Q: The target is plasmid stabilization system protein: MKYTVLFSDDAEEDVAELLEYLVPAAGEKVAKRYVDRLIDYCYSFETFPERGVFSNKRPGLRLVGYRRKATIAFQVKGDVVVIARIFHRGRNIDFGDASSDLD

The starting nanobody, numbered sequentially along its chain: EVQLLESGGGEVQPGGSLRLSCAASGFLFQYYAMSWYRQAPGKQREWVSTISMSGRTEYAESVKGRFTISRDNAKNTLYLQMSSLRAEDTAVYYCAKPASQSYVSDPDDIAYWGQGTLVTVKP

Computed backbone of the complex, before any changes:
């Protein structure tokens, strides 16, 4: 069975913010490659989307890690996977609360 | 440096059509929502339409059903297909890149503007 994968507006903003963080840190080529792979990983949820762990605060919301630096929050609603948020663990700001629980 | 260059404006009769283009450079275009705004003489700039990174589209009520926003990420180009044009569509049309992708209908969230292309709908 194939699911339709959609990004929420918040998740698209999270992608752009991640890109804007990564470009000065690693250069455009490396940042683009990382972000493209992250997006491709999100689209891979079109098959076998029932992965990760459920959030204890939001019914039906799942959390899955990506390369130990990002967490993808998503829901499976019928035949649609909605990517709700993408959080990252960059080294400039404390993310230690929810992200360290998931890693 | 971010550059946005609009083209495709001109004079058209009521009921006519135009296609605007915006050539973008200096940023990773494919990862950003992009918007069209317009400014009629003596008025504030107003939001027209937005297309998200993933291709979702939104339109101001005044243009729904008449205008279609699209993008070509391979060419770094944003488009606005305008049809059934009316006198009130006369304005300078601007391509806009947001500072934030959320709710790009607010001009205060726009980081960069093009120089604009004039659309005149003759009476």
């Amino acid at each position: 069975m194939k699911y339709t994968v959609l990004f929420s507006d918040d998740a698209e903003e999270d992608v752009a913010e991640l890109l804007e963080y990564l470009v000065p840190a690693a250069g455009e080529k490396v940042a683009k490659r990382y972000v493209d792979r992250l997006i491709d990983y999100c689209y891979s949820f079109e098959t076998f989307p029932e992965r990760g762990v459920f959030s204890n605060k939001r019914p039906g919301l799942r959390l899955v890690g990506y390369r130990r630096k990002a967490t993808i929050a998503f829901q499976v609603k019928g035949d649609v996977v909605v990517i709700a948020r993408i959080f990252h663990r960059g080294r400039n700001i404390d993310f230690g609360d929810a992200s360290s629980d998931l890693d | 440096e971010v550059q946005l260059l609009e083209s495709g404006g001109g004079e058209v009769q009521p009921g006519g059509s135009l296609r605007l283009s915006c050539a973008a450079s200096g940023f990773l275009f494919q990862y950003y929502a992009m918007s069209w705004y317009r400014q009629a003489p003596g008025k504030q700039r107003e939001w027209v339409s937005t297309i998200s990174m993933s291709g979702r589209t939104e339109y101001a009520e005044s243009v729904k059903g008449r205008f279609t926003i699209s993008r070509d990420n391979a060419k770094n180009t944003l488009y606005l297909q305008m049809s059934s044009l009316r006198a009130e569509d006369t304005a300078v049309y601007y391509c806009a890149k947001p500072a934030s992708q959320s709710y790009v209908s607010d001009p205060d969230d726009i980081a960069y503007w093009g120089q604009g292309t004039l659309v005149t709908v003759k009476p």

A: All structures and binding effects here are model predictions, not experimental findings.

Q: Would you expect Y31->P in the binder's CDR1 and S52->D in CDR2 to destabilise the complex? The start has no reliable pose to show their contacts.

A: Yes, it is predicted to be destabilised. The variant also lacks a reliable pose, so contacts cannot explain why. The start remains the current lead.

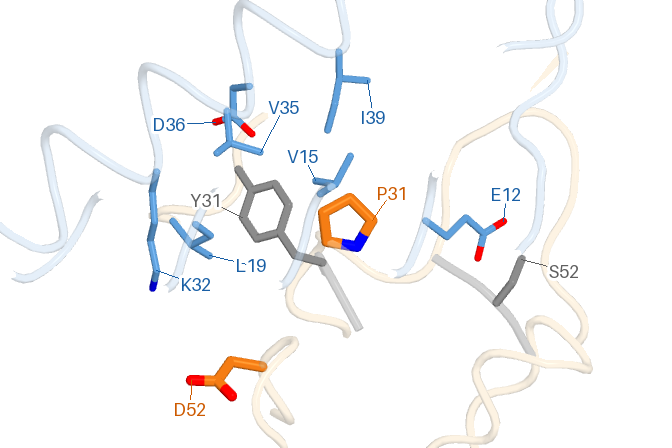
Y31->P and S52->D near target E12, L19 and D36, with old side chains gray, new ones orange and target residues blue. In every panel, a dashed line is a polar contact in that particular model; the text counts only contacts that most of the models share.

Q: If we instead make Q30->E in CDR1 and S102->R in CDR3, do we lose affinity?

A: No, a large gain is predicted, and both edits enter the current lead. A clear pose emerges: E30 forms a salt bridge with target K32, though near the like-charged D36, while R102 bridges to target D10 and lies against E13. Charge pairing plausibly helps, but neither edit is isolated.

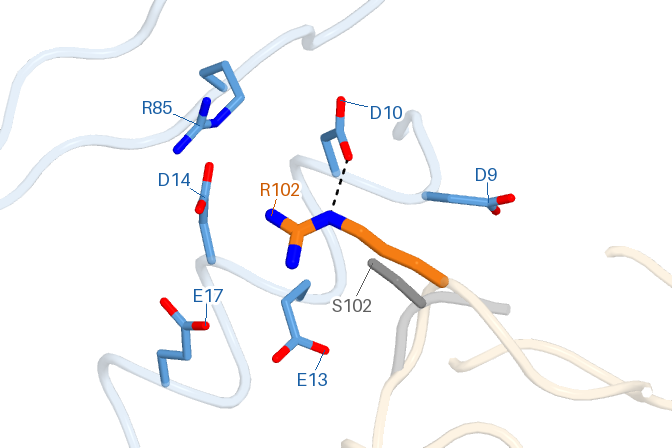
S102->R near target D9, D10 and E13.

Q: Does Y31->Q with R102->H weaken or strengthen association? R102 has that salt bridge, and Y31 touches target L19, V35 and I39 and hydrogen-bonds to K32 and D36.

A: It weakens greatly in the model, leaving no dependable pose. Glutamine probably covers the hydrophobic patch poorly, and mostly neutral histidine is a poor partner for aspartate.

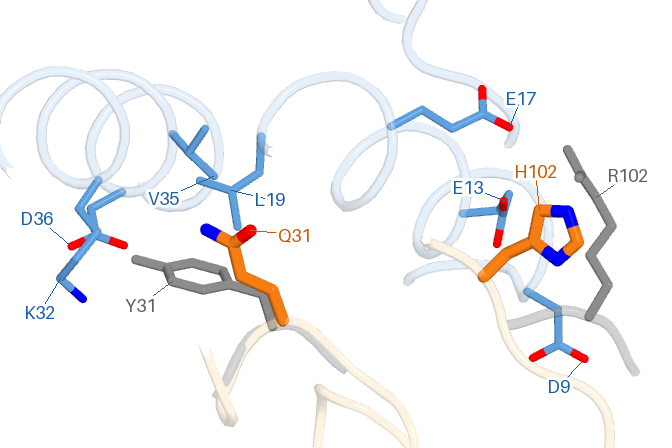
R102->H and Y31->Q overlaid on the earlier pose, near target E13, L19 and D36.

Q: Would L28->Q with R56->F destabilise the complex? In CDR1, L28 touches target L19, E28 and K32. In CDR2, R56 pairs with target D9 and E12 and hydrogen-bonds to F7's backbone.

A: Yes, severe destabilisation is predicted, and placement becomes uncertain. Losing both a hydrophobic contact and salt bridges could explain it.

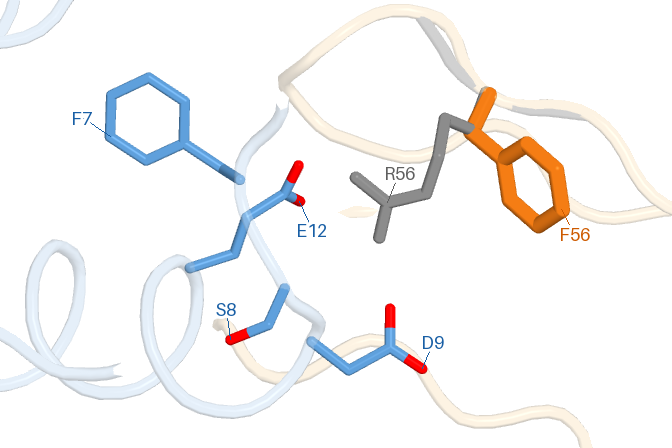
R56->F near target F7, D9 and E12.

Q: Do we lose affinity with L28->W and S54->Y? These replace the same leucine and a CDR2 serine hydrogen-bonded to target E12.

A: Yes, predicted affinity falls sharply. No clear pose remains; the large rings may not fit.

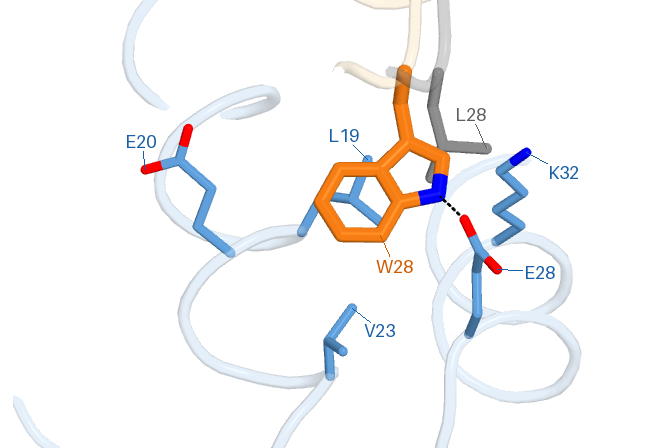
L28->W near target L19, V23 and K32.

Q: Does S52->R with M53->L weaken or strengthen association? Both CDR2 residues hydrogen-bond to target E12, M53 through its backbone, and M53 also rests against target E12 and V15.

A: Modelled association is much weaker. R52 bridges to target D9 and E12, but binder R56 loses its E12 bridge, and L53 misses target V15. The arginines may compete for one carboxylate.

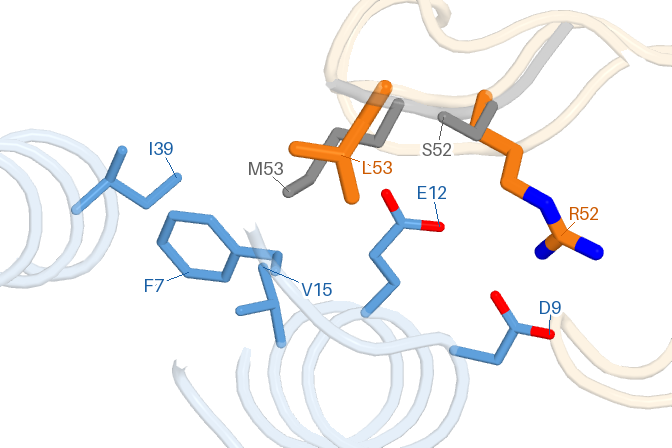
M53->L and S52->R near target D9, E12 and V15.

Q: Would Y31->W with Q101->Y destabilise the complex? Y31 covers the hydrophobic patch, while Q101 in CDR3 touches target E12, E13 and A16.

A: Yes, the model expects strong destabilisation and cannot place the binder confidently. Either larger side chain might disturb the fit.

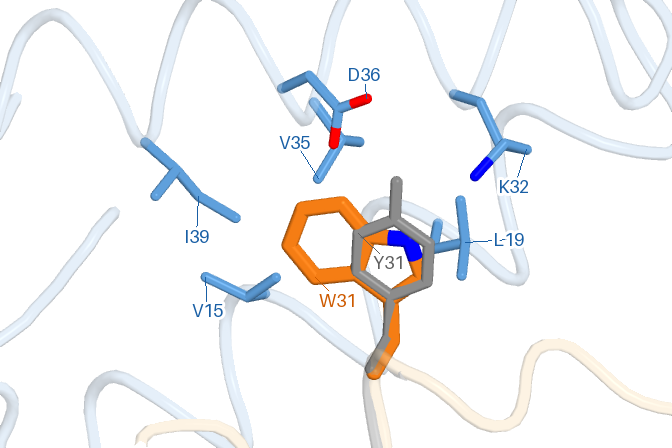
Y31->W overlaid on the earlier pose, near target L19, V35 and I39.

Q: If we make V104->P and S105->R in CDR3, do we lose affinity? Neither original residue steadily contacts the target.

A: No, predicted affinity rises, and both edits join the current lead. Neither new residue makes steady contact, but binder Y31 now packs against target D36, and binder S54 against target F7. Proline might stiffen the loop, or arginine complement the acidic surface; the contacts don't settle it.

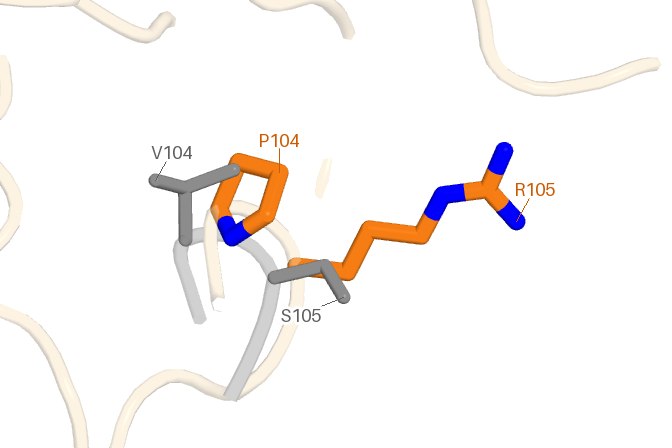
V104->P and S105->R, with no target residue close enough to draw.

Q: Does Y32->H with S100->A weaken or strengthen association? Y32 in CDR1 touches target A16 and L19 and hydrogen-bonds to E20; S100 in CDR3 hydrogen-bonds to target E13.

A: It is predicted to weaken greatly. H32 only grazes target A16 and E20, and A100 hardly reaches target E13. Removing both hydroxyls, and with them the hydrogen bonds, probably contributes.

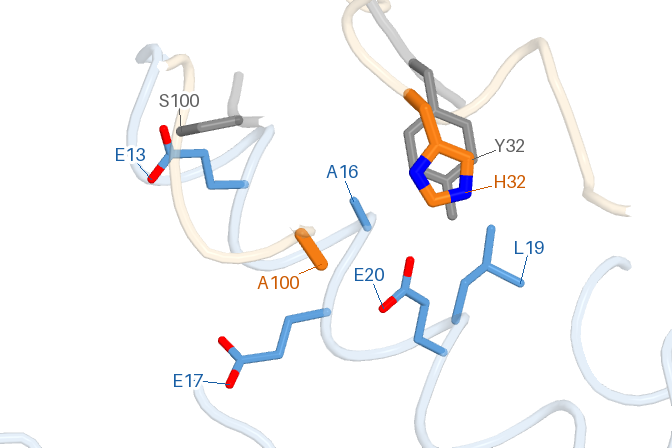
Y32->H and S100->A near target E13, A16 and E20.

Q: Would S52->R with Q101->E destabilise the complex? S52 hydrogen-bonds to target E12, and Q101 lies against target E12 and E13.

A: Yes, the modelled complex is less stable. R52 again forms salt bridges, but binder M53 loses its contacts with target E12. E101 puts negative charge beside target E12 and E13, which likely repel it.

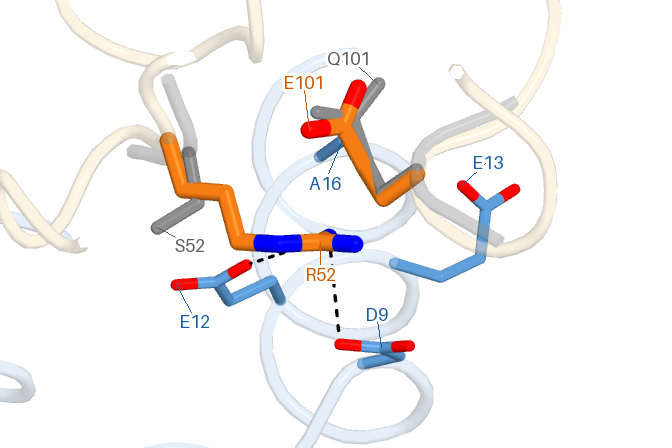
Q101->E and S52->R near target D9, E12 and E13.

Q: Do R56->H and R102->N cost affinity? Between them, these arginines pair with target D9, D10 and E12.

A: Yes, computed affinity drops steeply, with no trustworthy pose. This acidic stretch seems to favor long, positively charged partners at these sites.

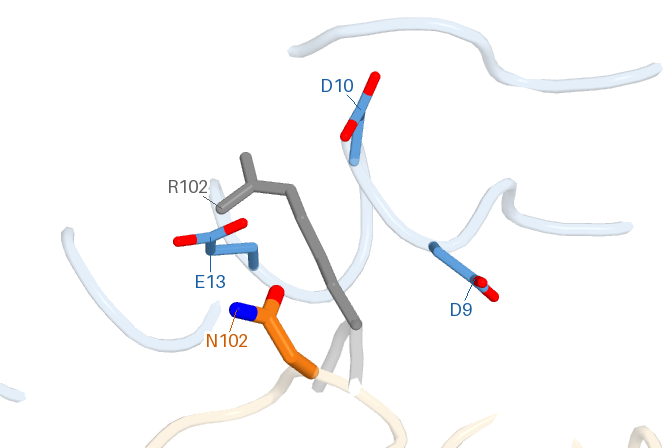
R102->N near target D9, D10 and E13.

Q: Does S54->V with Q101->K weaken or strengthen association? S54 touches target F7 and hydrogen-bonds to E12; Q101 touches target E12 and E13.

A: Much weaker association is predicted, and the pose is unresolved. Lysine looks suited to nearby acids, but valine lacks serine's hydroxyl; either edit could be responsible.

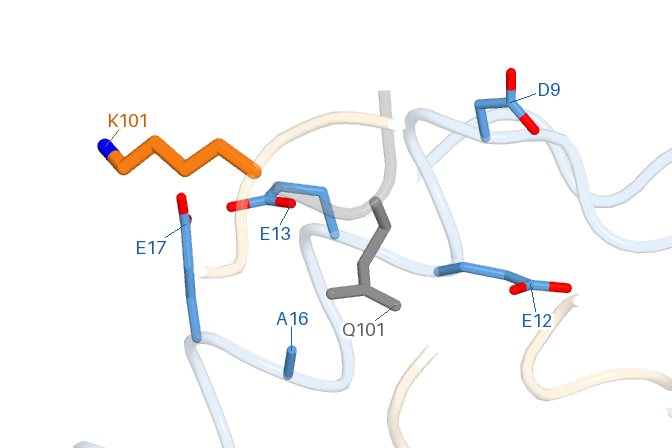
Q101->K overlaid on the earlier pose, near target E12 and E13.

Q: Would L28->F with Q101->Y destabilise the complex? These replace that glutamine and the leucine against target L19 and K32.

A: Yes, greatly, in the prediction. F28 adds target E28, while Y101 leaves target E12 and reaches A16, E17 and E20. Binder Y31 and M53 lose some packing, so the new contacts may come at the expense of the overall fit.

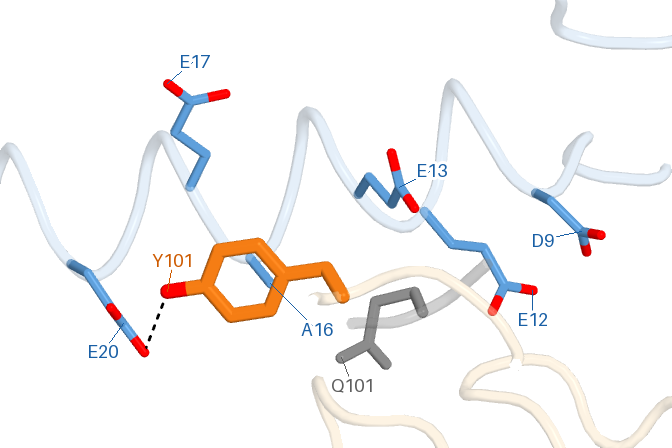
Q101->Y near target E13, A16, E17 and E20.

Q: Do we lose affinity with L28->P and Y32->R? Both original residues touch target L19, and Y32 hydrogen-bonds to target E20.

A: Yes, a large loss is predicted. P28 keeps only target L19. R32 forms a salt bridge with target E20, which may not repay the lost aromatic packing.

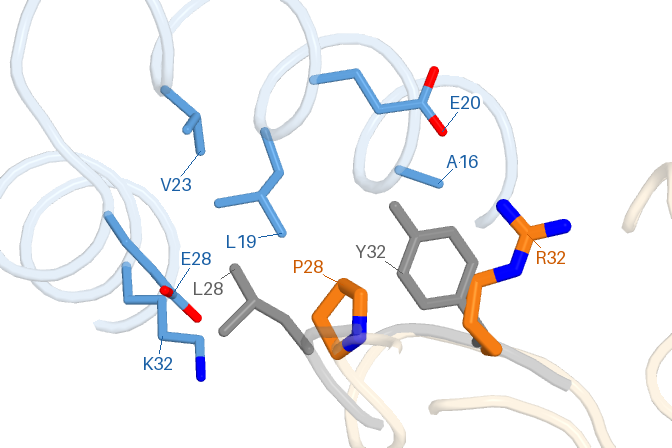
Y32->R and L28->P near target L19, E20 and K32.

Q: Does E30->R with I110->P weaken or strengthen association? E30 pairs with target K32 near D36; I110 in CDR3 has no steady contact.

A: Neither: predicted binding is about the same, so the current lead stays. R30 merely brushes target D36 and I39, and P110 makes no lasting contact. Relieving repulsion may offset losing the salt bridge.

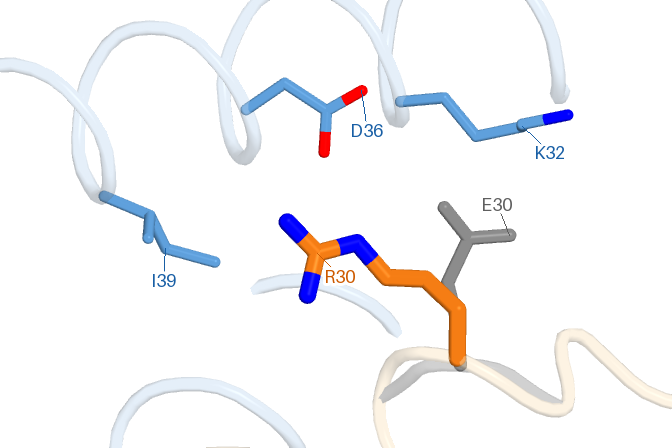
E30->R near target K32, D36 and I39.

Q: Would Y32->N with S54->N destabilise the complex? The originals hydrogen-bond to target E20 and E12, respectively.

A: Yes, heavy destabilisation is predicted, without a convincing pose. Asparagine can hydrogen-bond, but probably matches neither tyrosine's reach nor serine's compactness.

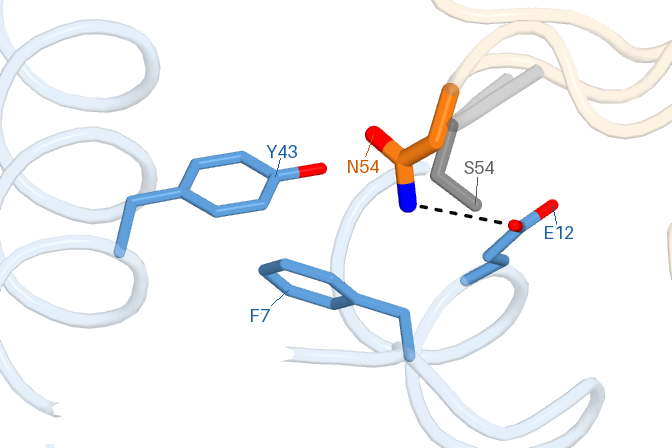
S54->N near target F7, E12 and Y43.

Q: Do L28->Y and M53->R cost affinity? L28 touches target L19 and K32, and M53 touches target E12, V15 and I39.

A: Yes, predicted affinity falls. Y28 adds target V23 and E28, while R53 bridges to target E12 but leaves V15. Binder Y31 also loses packing against target D36 and I39, perhaps outweighing the gains.

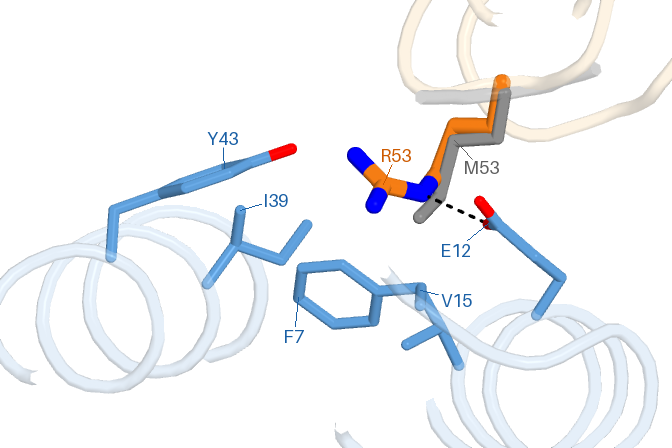
M53->R near target E12, V15 and I39.

Q: Does Y31->D with R56->K weaken or strengthen association? Y31 covers target L19, V35 and I39 and hydrogen-bonds to D36; R56 engages target D9, E12 and the F7 backbone.

A: Predicted association is far weaker, with no settled pose. Aspartate would put negative charge on a hydrophobic patch beside target D36. Lysine keeps the positive charge but may not reproduce arginine's hydrogen bonds.

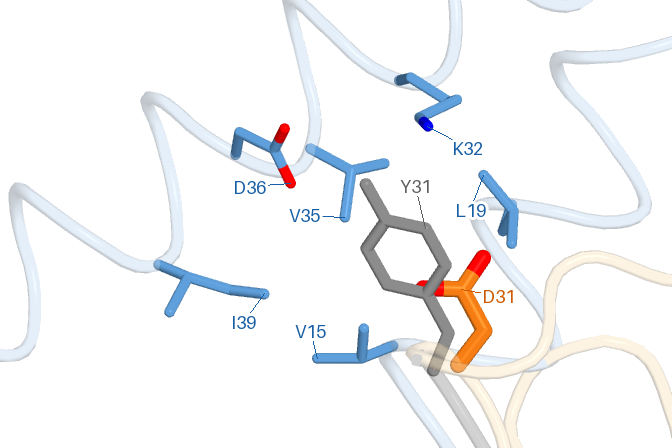
Y31->D overlaid on the earlier pose, near target L19, V35, D36 and I39.

Q: Would L28->F with S100->H destabilise the complex? These replace the leucine against target L19 and K32 and the serine hydrogen-bonded to target E13.

A: Yes, the modelled complex is far less stable. F28 adds target V23 and E28, but H100 scarcely meets target E13. The lost hydrogen bond may matter, though both variants containing F28 fare poorly.

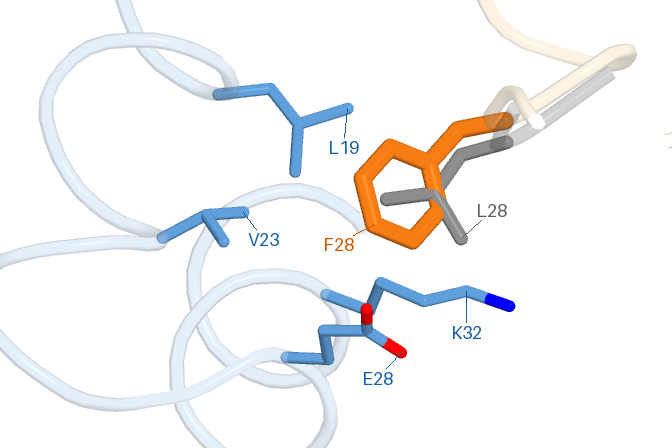
L28->F near target L19, V23, E28 and K32.

Q: Which design is best overall?

A: The one carrying Q30->E, S102->R, V104->P and S105->R. It has a confidently modelled interface and is predicted to bind far better than the start: EVQLLESGGGEVQPGGSLRLSCAASGFLFEYYAMSWYRQAPGKQREWVSTISMSGRTEYAESVKGRFTISRDNAKNTLYLQMSSLRAEDTAVYYCAKPASQRYPRDPDDIAYWGQGTLVTVKP

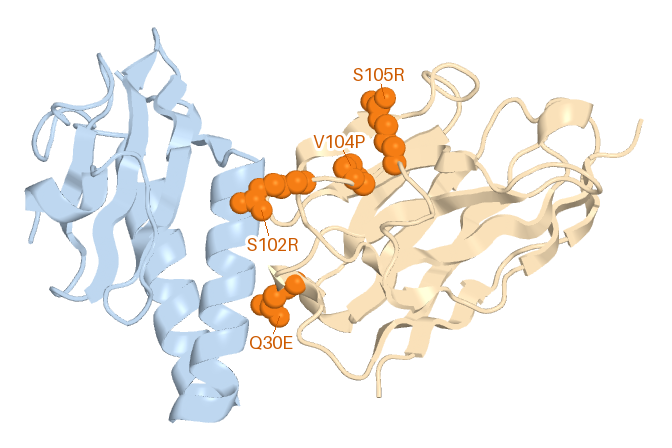
The whole final complex, with the target pale blue, the binder pale orange and side chains that differ from the start as orange spheres.

Q: What does this target want from a binder?

A: The predictions favor positive charges and hydrogen-bond donors facing the target's acidic D9, D10, E12 and E13: arginines at binder positions 56 and 102, compact serines at 52, 54 and 100, and glutamine at 101. Over the target's hydrophobic V15, A16, L19, V35 and I39, they favor binder L28, M53, Y31 and Y32, with the tyrosines also hydrogen-bonding to target D36 and E20. Binder position 30 seems to tolerate either charge, and P104 with R105 appears to help indirectly.

Because the edits come in pairs, each position's role is an inference. Still, the predictions argue against replacing those tyrosines or arginines, enlarging the serines or L28, placing acids at 31 or 101, or adding salt bridges at the expense of existing packing.